Interviewer: What surface does this minibinder have to cover?

Designer: A mostly helical patch, mixing hydrophobic and charged side chains, on a nuclear transport factor 2 family protein from Formosa. Every structure and outcome here is computed, with nothing measured in a lab.

Interviewer: The target sequence is: MKKLLFVAFSLTIMLSCKEPVKQYTTSSPEIETIKTLHKYFEDNNYDALTELYAEDAKIYENSFESKSASDVIKEGKEGRELIADYTFEGGVKCEMIINDAGEKWVNSWAHWKGTLKGGEKVIEVPIISRFLFEDGKIVKEYSYWDNLPSYIAFDEMASKKLENLEETLEEDK

The 77-residue starting binder is: SPPTREEKLAAVAELKVLIANFKRMIRYRAGEAAVEELGFPLTEAEKKDPDVVAKKVSAAAKATMKRIAELEKRYLN

The predicted pose of the binder on its target:
């Protein structure tokens, strides 16, 4: 009787021993979702982007104020109209961290490289982002980048086009 | 119908103002005066909040680039 209780107690302790939860990885389904997100942007596949986000997802782009996924996608469509061509050069680099609260966060580093319609200047923008996942969907995003390189390129192109327009009006005299 | 010479000259005058304010916005230390001239007014409380200023700078830049592109497209057609 006492030996059977000792064996049962020992087996219960062994069955309760769990492997530690892996808290850092560079390979996960959530990471693949973020790589897919960047591919959908490159392909102008904005309808597919909607499916990667939870309906009530909160997205912070260079801001403490959030936007909905539909607002971000609409703004992306509008901004894309000014872009001739771009890529995320070298692909996107990702890692996933599971924090002490059990939340799955994907961090990403992207190298946006492109040109404006009607312009020749190559624009390069480093982008850093974090994505919170729940049930395979993005529920929160923080994305930060510097707009100055693109603004300078636009100013140069717009100024050149204005100069050419003024020349055309002079020739039509 | 194609734009008249007078309409083209008015578009050029507007483009000059938009580009000048865009240059001020991207080179202005605070960006506040150019952002207000671009139609994104800041209250005195907002001017003291760098996140609100940054948000309105971004919104002003996007709207200005869109307006410039619209004027260019219309003039060339």
């Amino acid at each position: 009787m006492k030996k059977l209780l000792f064996v049962a107690f020992s087996l219960t302790i062994m069955l309760s021993c769990k492997e530690p939860v892996k808290q850092y990885t560079t390979s996960s389904p959530e990471i693949e979702t973020i790589k897919t997100l960047h591919k959908y942007f490159e392909d102008n596949n904005y309808d597919a982007l909607t499916e990667l986000y939870a309906e009530d997802a909160k997205i912070y782009e260079n801001s403490f104020e959030s936007k909905s996924a539909s607002d971000v996608i609409k703004e992306g469509k509008e901004g894309r109209e000014l872009i001739a061509d771009y890529t995320f050069e070298g692909g996107v680099k990702c890692e996933m961290i599971i924090n002490d609260a059990g939340e799955k966060w994907v961090n990403s580093w992207a190298h946006w490289k492109g040109t404006l319609k009607g312009g020749e200047k190559v624009i390069e923008v480093p982008i850093i982002s974090r994505f919170l996942f729940e049930d395979g969907k993005i529920v929160k995003e923080y994305s930060y980048w510097d707009n100055l390189p693109s603004y300078i390129a636009f100013d140069e192109m717009a100024s050149k086009k204005l100069e050419n327009l003024e020349e055309t009006l002079e020739e039509d005299k | 119908s194609p734009p008249t010479r007078e309409e083209k000259l008015a578009a050029v005058a507007e483009l000059k103002v938009l580009i000048a304010n865009f240059k001020r916005m991207i080179r202005y230390r605070a960006g506040e005066a150019a952002v207000e001239e671009l139609g994104f007014p800041l209250t005195e409380a907002e001017k003291k909040d760098p996140d609100v200023v940054a948000k309105k700078v971004s919104a002003a830049a996007k709207a200005t680039m869109k307006r410039i592109a619209e004027l260019e497209k219309r003039y060339l057609n």

The opening round pairs K23Y in helix 1 with I68T in helix 3. What happens?

Designer: Predicted affinity falls, so the start remains the incumbent, our best design so far. Neither version is placed reliably on the target, so contacts cannot explain the difference.

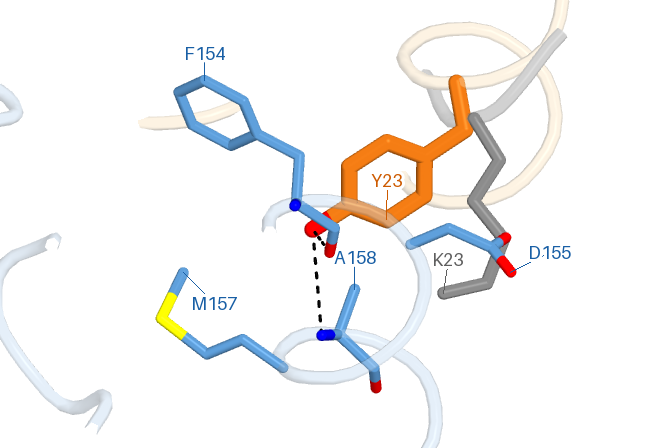
K23Y near target Phe154, Asp155, Met157 and Ala158, with the old binder laid onto the new pose, the old side chain gray, the new orange and target residues blue. These views use one predicted model apiece and draw its polar contacts as dashes; some don't hold up in repeat predictions, and the text doesn't count them.

Interviewer: What about M65K in helix 3, with N77Q at the tail?

Designer: The pair comes out far ahead in the prediction and becomes the incumbent. The binder now has a defined pose, with its Lys65 against target Phe154, plausibly through lysine's long hydrocarbon stem. Its Gln77 makes no lasting contact, though neither substitution is tested alone.

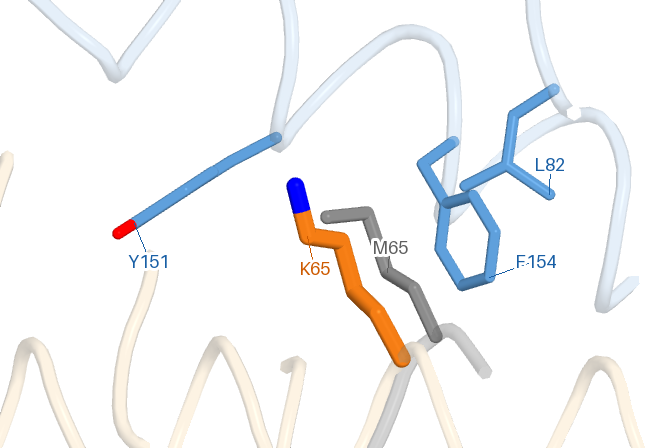
M65K beside target Leu82, Tyr151 and Phe154.

Interviewer: And E72L in helix 3, with L76A in the tail loop?

Designer: Predicted affinity falls steeply. Binder Glu72 forms a salt bridge with target Lys161, whereas uncharged leucine only rests against that lysine and Ala158. Binder Ala76 still reaches target Leu165. Losses elsewhere include the bridge from binder Arg29 to target Asp146.

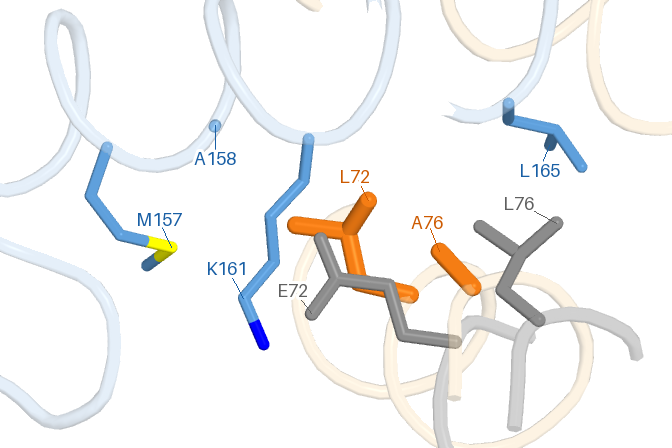
E72L and L76A with target Met157, Ala158, Lys161 and Leu165.

Interviewer: What does E72L do alone?

Designer: That design is also far less likely to bind, by the model. The same bridges disappear, and new ones to target Asp155 and Glu81 apparently fail to compensate. E72L is enough to set this incumbent back.

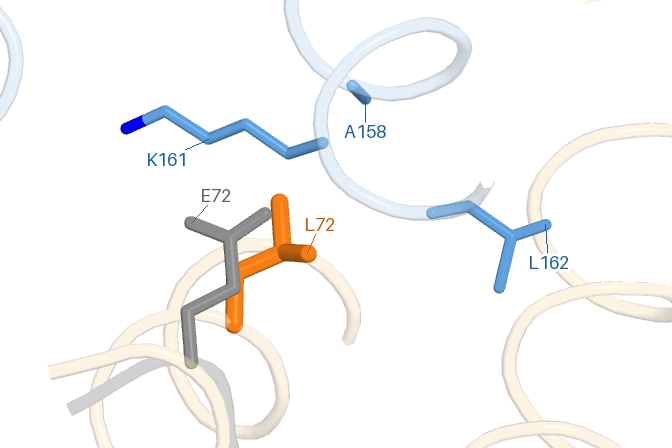
E72L beside target Ala158, Lys161 and Leu162.

Interviewer: How does K55M, in helix 3, fare?

Designer: It comes out far behind in the prediction. Binder Lys55 pairs with Glu65 in a target loop, and with neutral methionine the binder has no dependable placement. That charge pair probably helps anchor it.

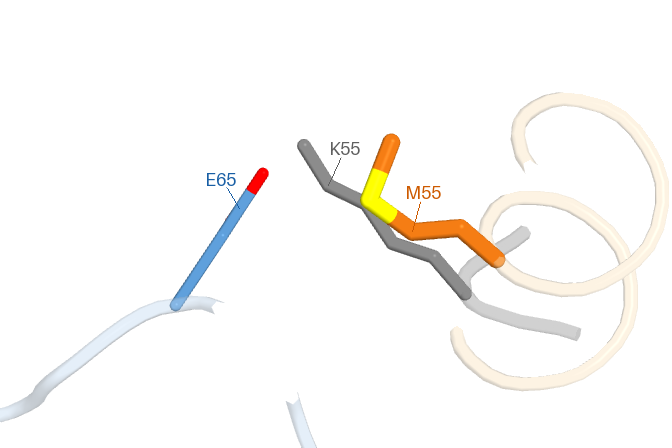
K55M with target Glu65.

Interviewer: Suppose E72L comes with A61T, also in helix 3?

Designer: Predicted affinity again falls sharply. Binder Thr61 touches target Tyr151 as alanine does. The binder's Leu72 meets target Met157, Ala158 and Lys161, but the bridges to Lys161 and Asp146 are again missing.

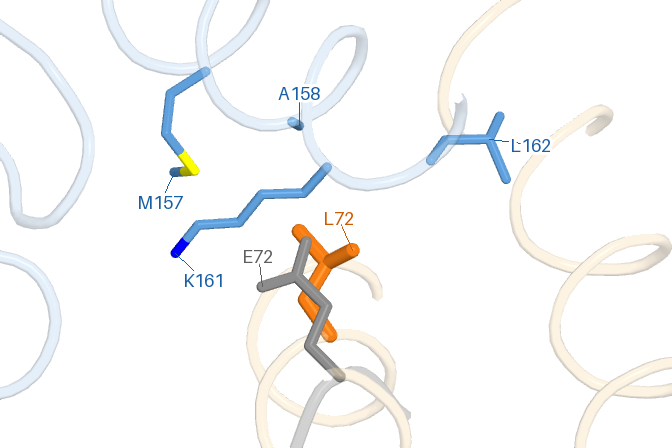
E72L among target Met157, Ala158, Lys161 and Leu162.

Interviewer: And E72L with the loop substitution A34P?

Designer: Predicted affinity rises, and both are carried forward. Binder Leu72 again trades a salt bridge for packing against target Ala158 and Lys161, while position 34 has no stable target contact before or after. This time binder Arg29 keeps target Asp146 and adds a hydrogen bond to Asn147. Since proline is the only difference from E72L alone, it may stiffen the loop in a way that accommodates the leucine.

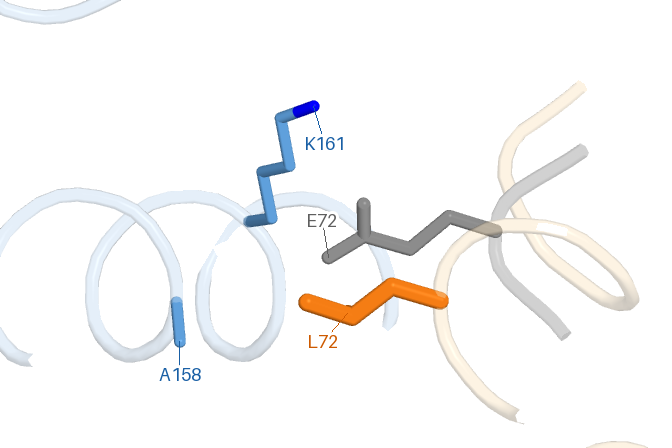
E72L beside target Ala158 and Lys161.

Interviewer: What follows from R29M in helix 1?

Designer: The design is more likely to bind, by the model, and takes over as incumbent. Methionine gives up arginine's links to target Asp146 and Asn147, keeps Leu148 and gains Tyr151. A flexible nonpolar chain seems to suit that hydrophobic pair, and the Asp146 bridge proves dispensable here.

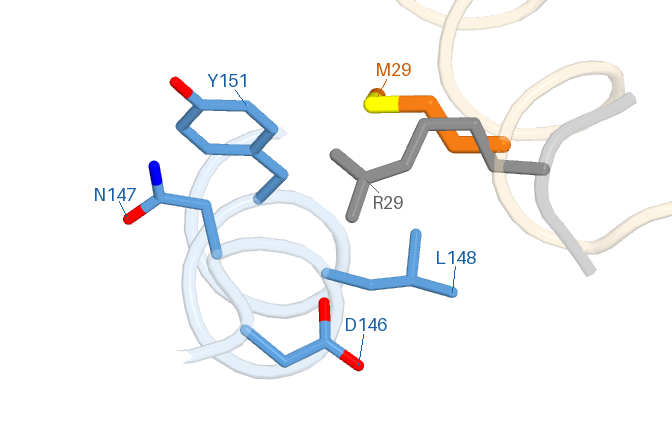
R29M with target Asp146, Asn147, Leu148 and Tyr151.

Interviewer: What if M29R is combined with K65L?

Designer: Predicted affinity is about level, so the incumbent stays. Binder Arg29 recovers its polar contacts but leaves target Tyr151, and binder Leu65 lies against target Tyr151 and Phe154 just as lysine does. Because arginine alone is less favored, leucine may be making up the difference.

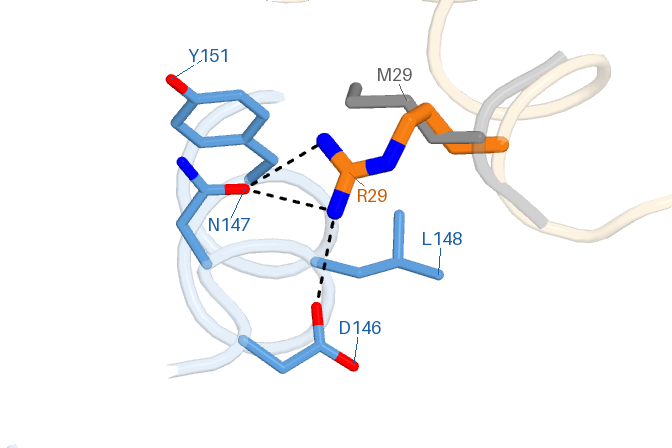
M29R near target Asp146, Asn147, Leu148 and Tyr151.

Interviewer: And M29R with E44Q, in helix 2?

Designer: This pair comes out behind in the prediction. Arginine makes the same exchange, and binder position 44 holds no steady target contact either way. Losing methionine could account for the result, though glutamine's share is unknown.

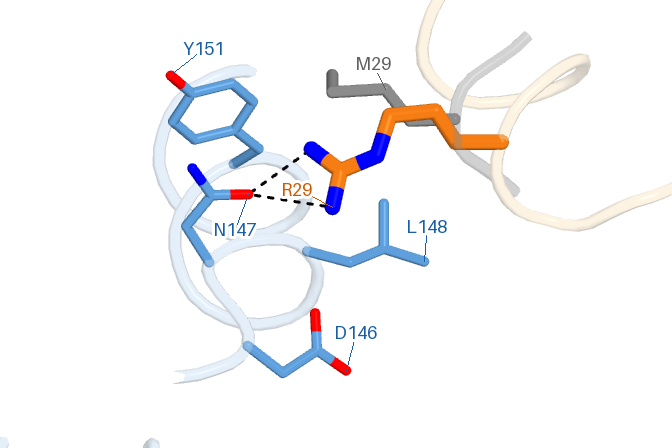
M29R alongside target Asp146, Asn147, Leu148 and Tyr151.

Interviewer: How about F22Y in helix 1 and K62S in helix 3?

Designer: Predicted affinity falls. Binder Tyr22 keeps phenylalanine's contacts with target Tyr151, Phe154 and Asp155, adding a hydrogen bond to the Tyr151 backbone. Serine removes a likely repulsion from target Lys67, but also a bridge to Glu75, and binder Lys65 slips off target Tyr151. Either substitution could be responsible.

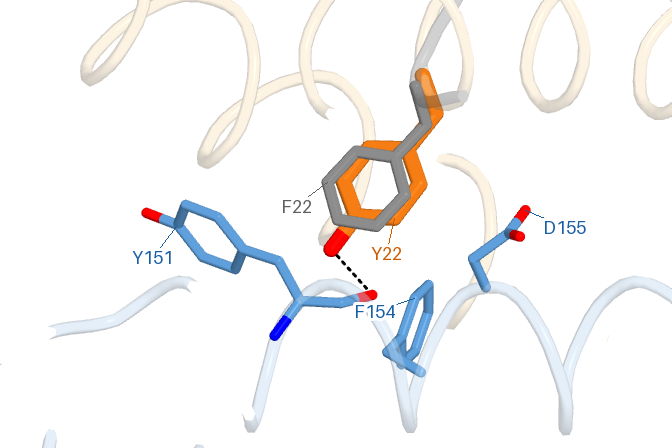
F22Y with target Tyr151, Phe154 and Asp155.

Interviewer: Then F22Y with K65H?

Designer: By the model, that is less likely to bind. Binder Tyr22 keeps the same neighbors without the hydrogen bond, while binder His65 retains target Phe154 and exchanges Tyr151 for Leu82. Burying tyrosine's hydroxyl may be costly, but neither round isolates it.

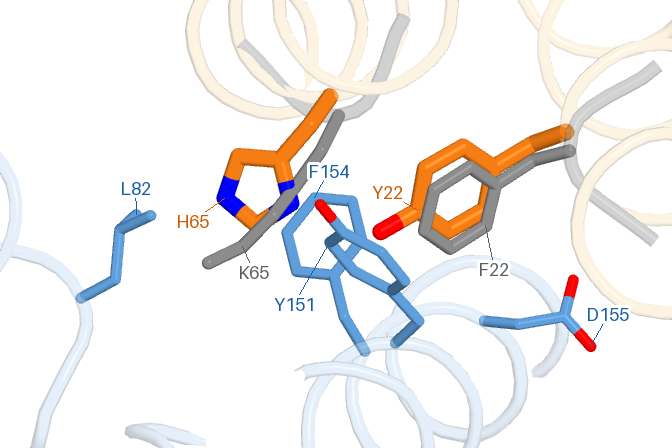
F22Y and K65H among target Leu82, Tyr151, Phe154 and Asp155.

Interviewer: What do L15M, in helix 1, and K62R do?

Designer: The prediction hardly moves, and neither is kept. Binder Met15 covers target Leu162 as leucine does. The binder's Arg62 only grazes target Tyr151, leaving both the attractive Glu75 and the repulsive Lys67, so those changes may cancel.

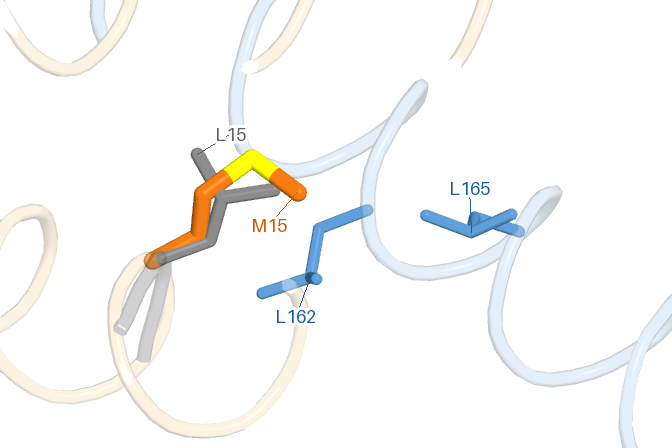
L15M beside target Leu162 and Leu165.

Interviewer: And K65H with L76A?

Designer: Predicted affinity is essentially unchanged, and the incumbent stands. Here binder His65 keeps both target Tyr151 and Phe154, while binder Ala76 merely brushes target Lys161 and Leu165, where leucine packs. That tolerance casts more suspicion on F22Y in the earlier pairing.

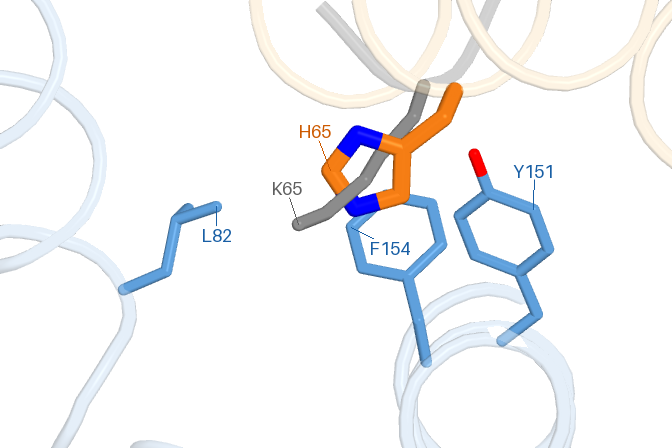
K65H with target Leu82, Tyr151 and Phe154.

Interviewer: What happens with A61W?

Designer: It comes out behind in the prediction. Tryptophan keeps alanine's contact with target Tyr151 and adds Leu148, but binder Met29 loses its hold on that tyrosine. The bulky ring may crowd a patch that is already occupied.

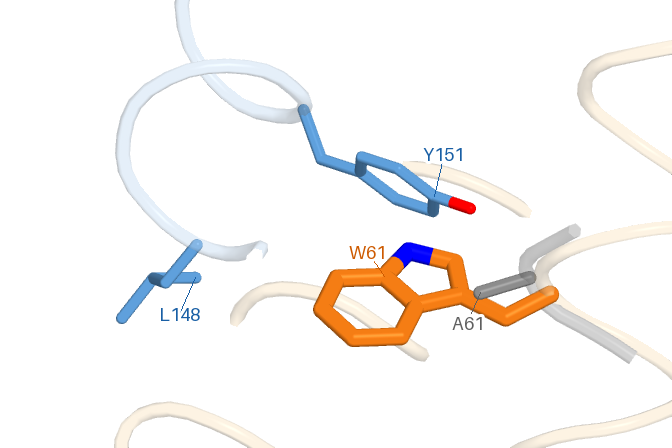
A61W beside target Leu148 and Tyr151.

Interviewer: Which design is best overall?

Designer: The one carrying R29M, A34P, M65K, E72L and N77Q, which has a confidently modelled interface and a predicted affinity far above the start. Its sequence is: SPPTREEKLAAVAELKVLIANFKRMIRYMAGEAPVEELGFPLTEAEKKDPDVVAKKVSAAAKATKKRIAELLKRYLQ

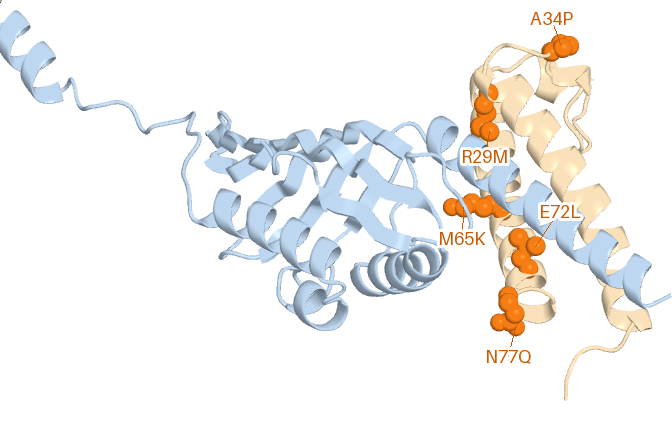
The final complex, with the target pale blue, the binder pale orange and side chains that differ from the start as orange spheres.

Interviewer: So what does this target want from a binder?

Designer: The predictions favor hydrophobic coverage from helices 1 and 3. Binder Phe22, Ile26, Met29, Ile68 and the small Ala61 and Ala69 cover the patch around target Leu148, Tyr151 and Phe154. Binder position 65 seems best served by a side chain reaching both aromatic rings, as lysine does. Further along, binder Val12, Leu15 and Ile19 gather around target Leu162.

Complementary charges border this core: binder Lys16, Lys23, Lys55 and Lys73 pair with target Glu166, Asp155, Glu65 and Glu81, respectively, with the clearest evidence for Lys55. The predictions argue against removing that charge, putting tryptophan at binder position 61, using Leu72 without Pro34 and, less certainly, replacing Phe22 with tyrosine.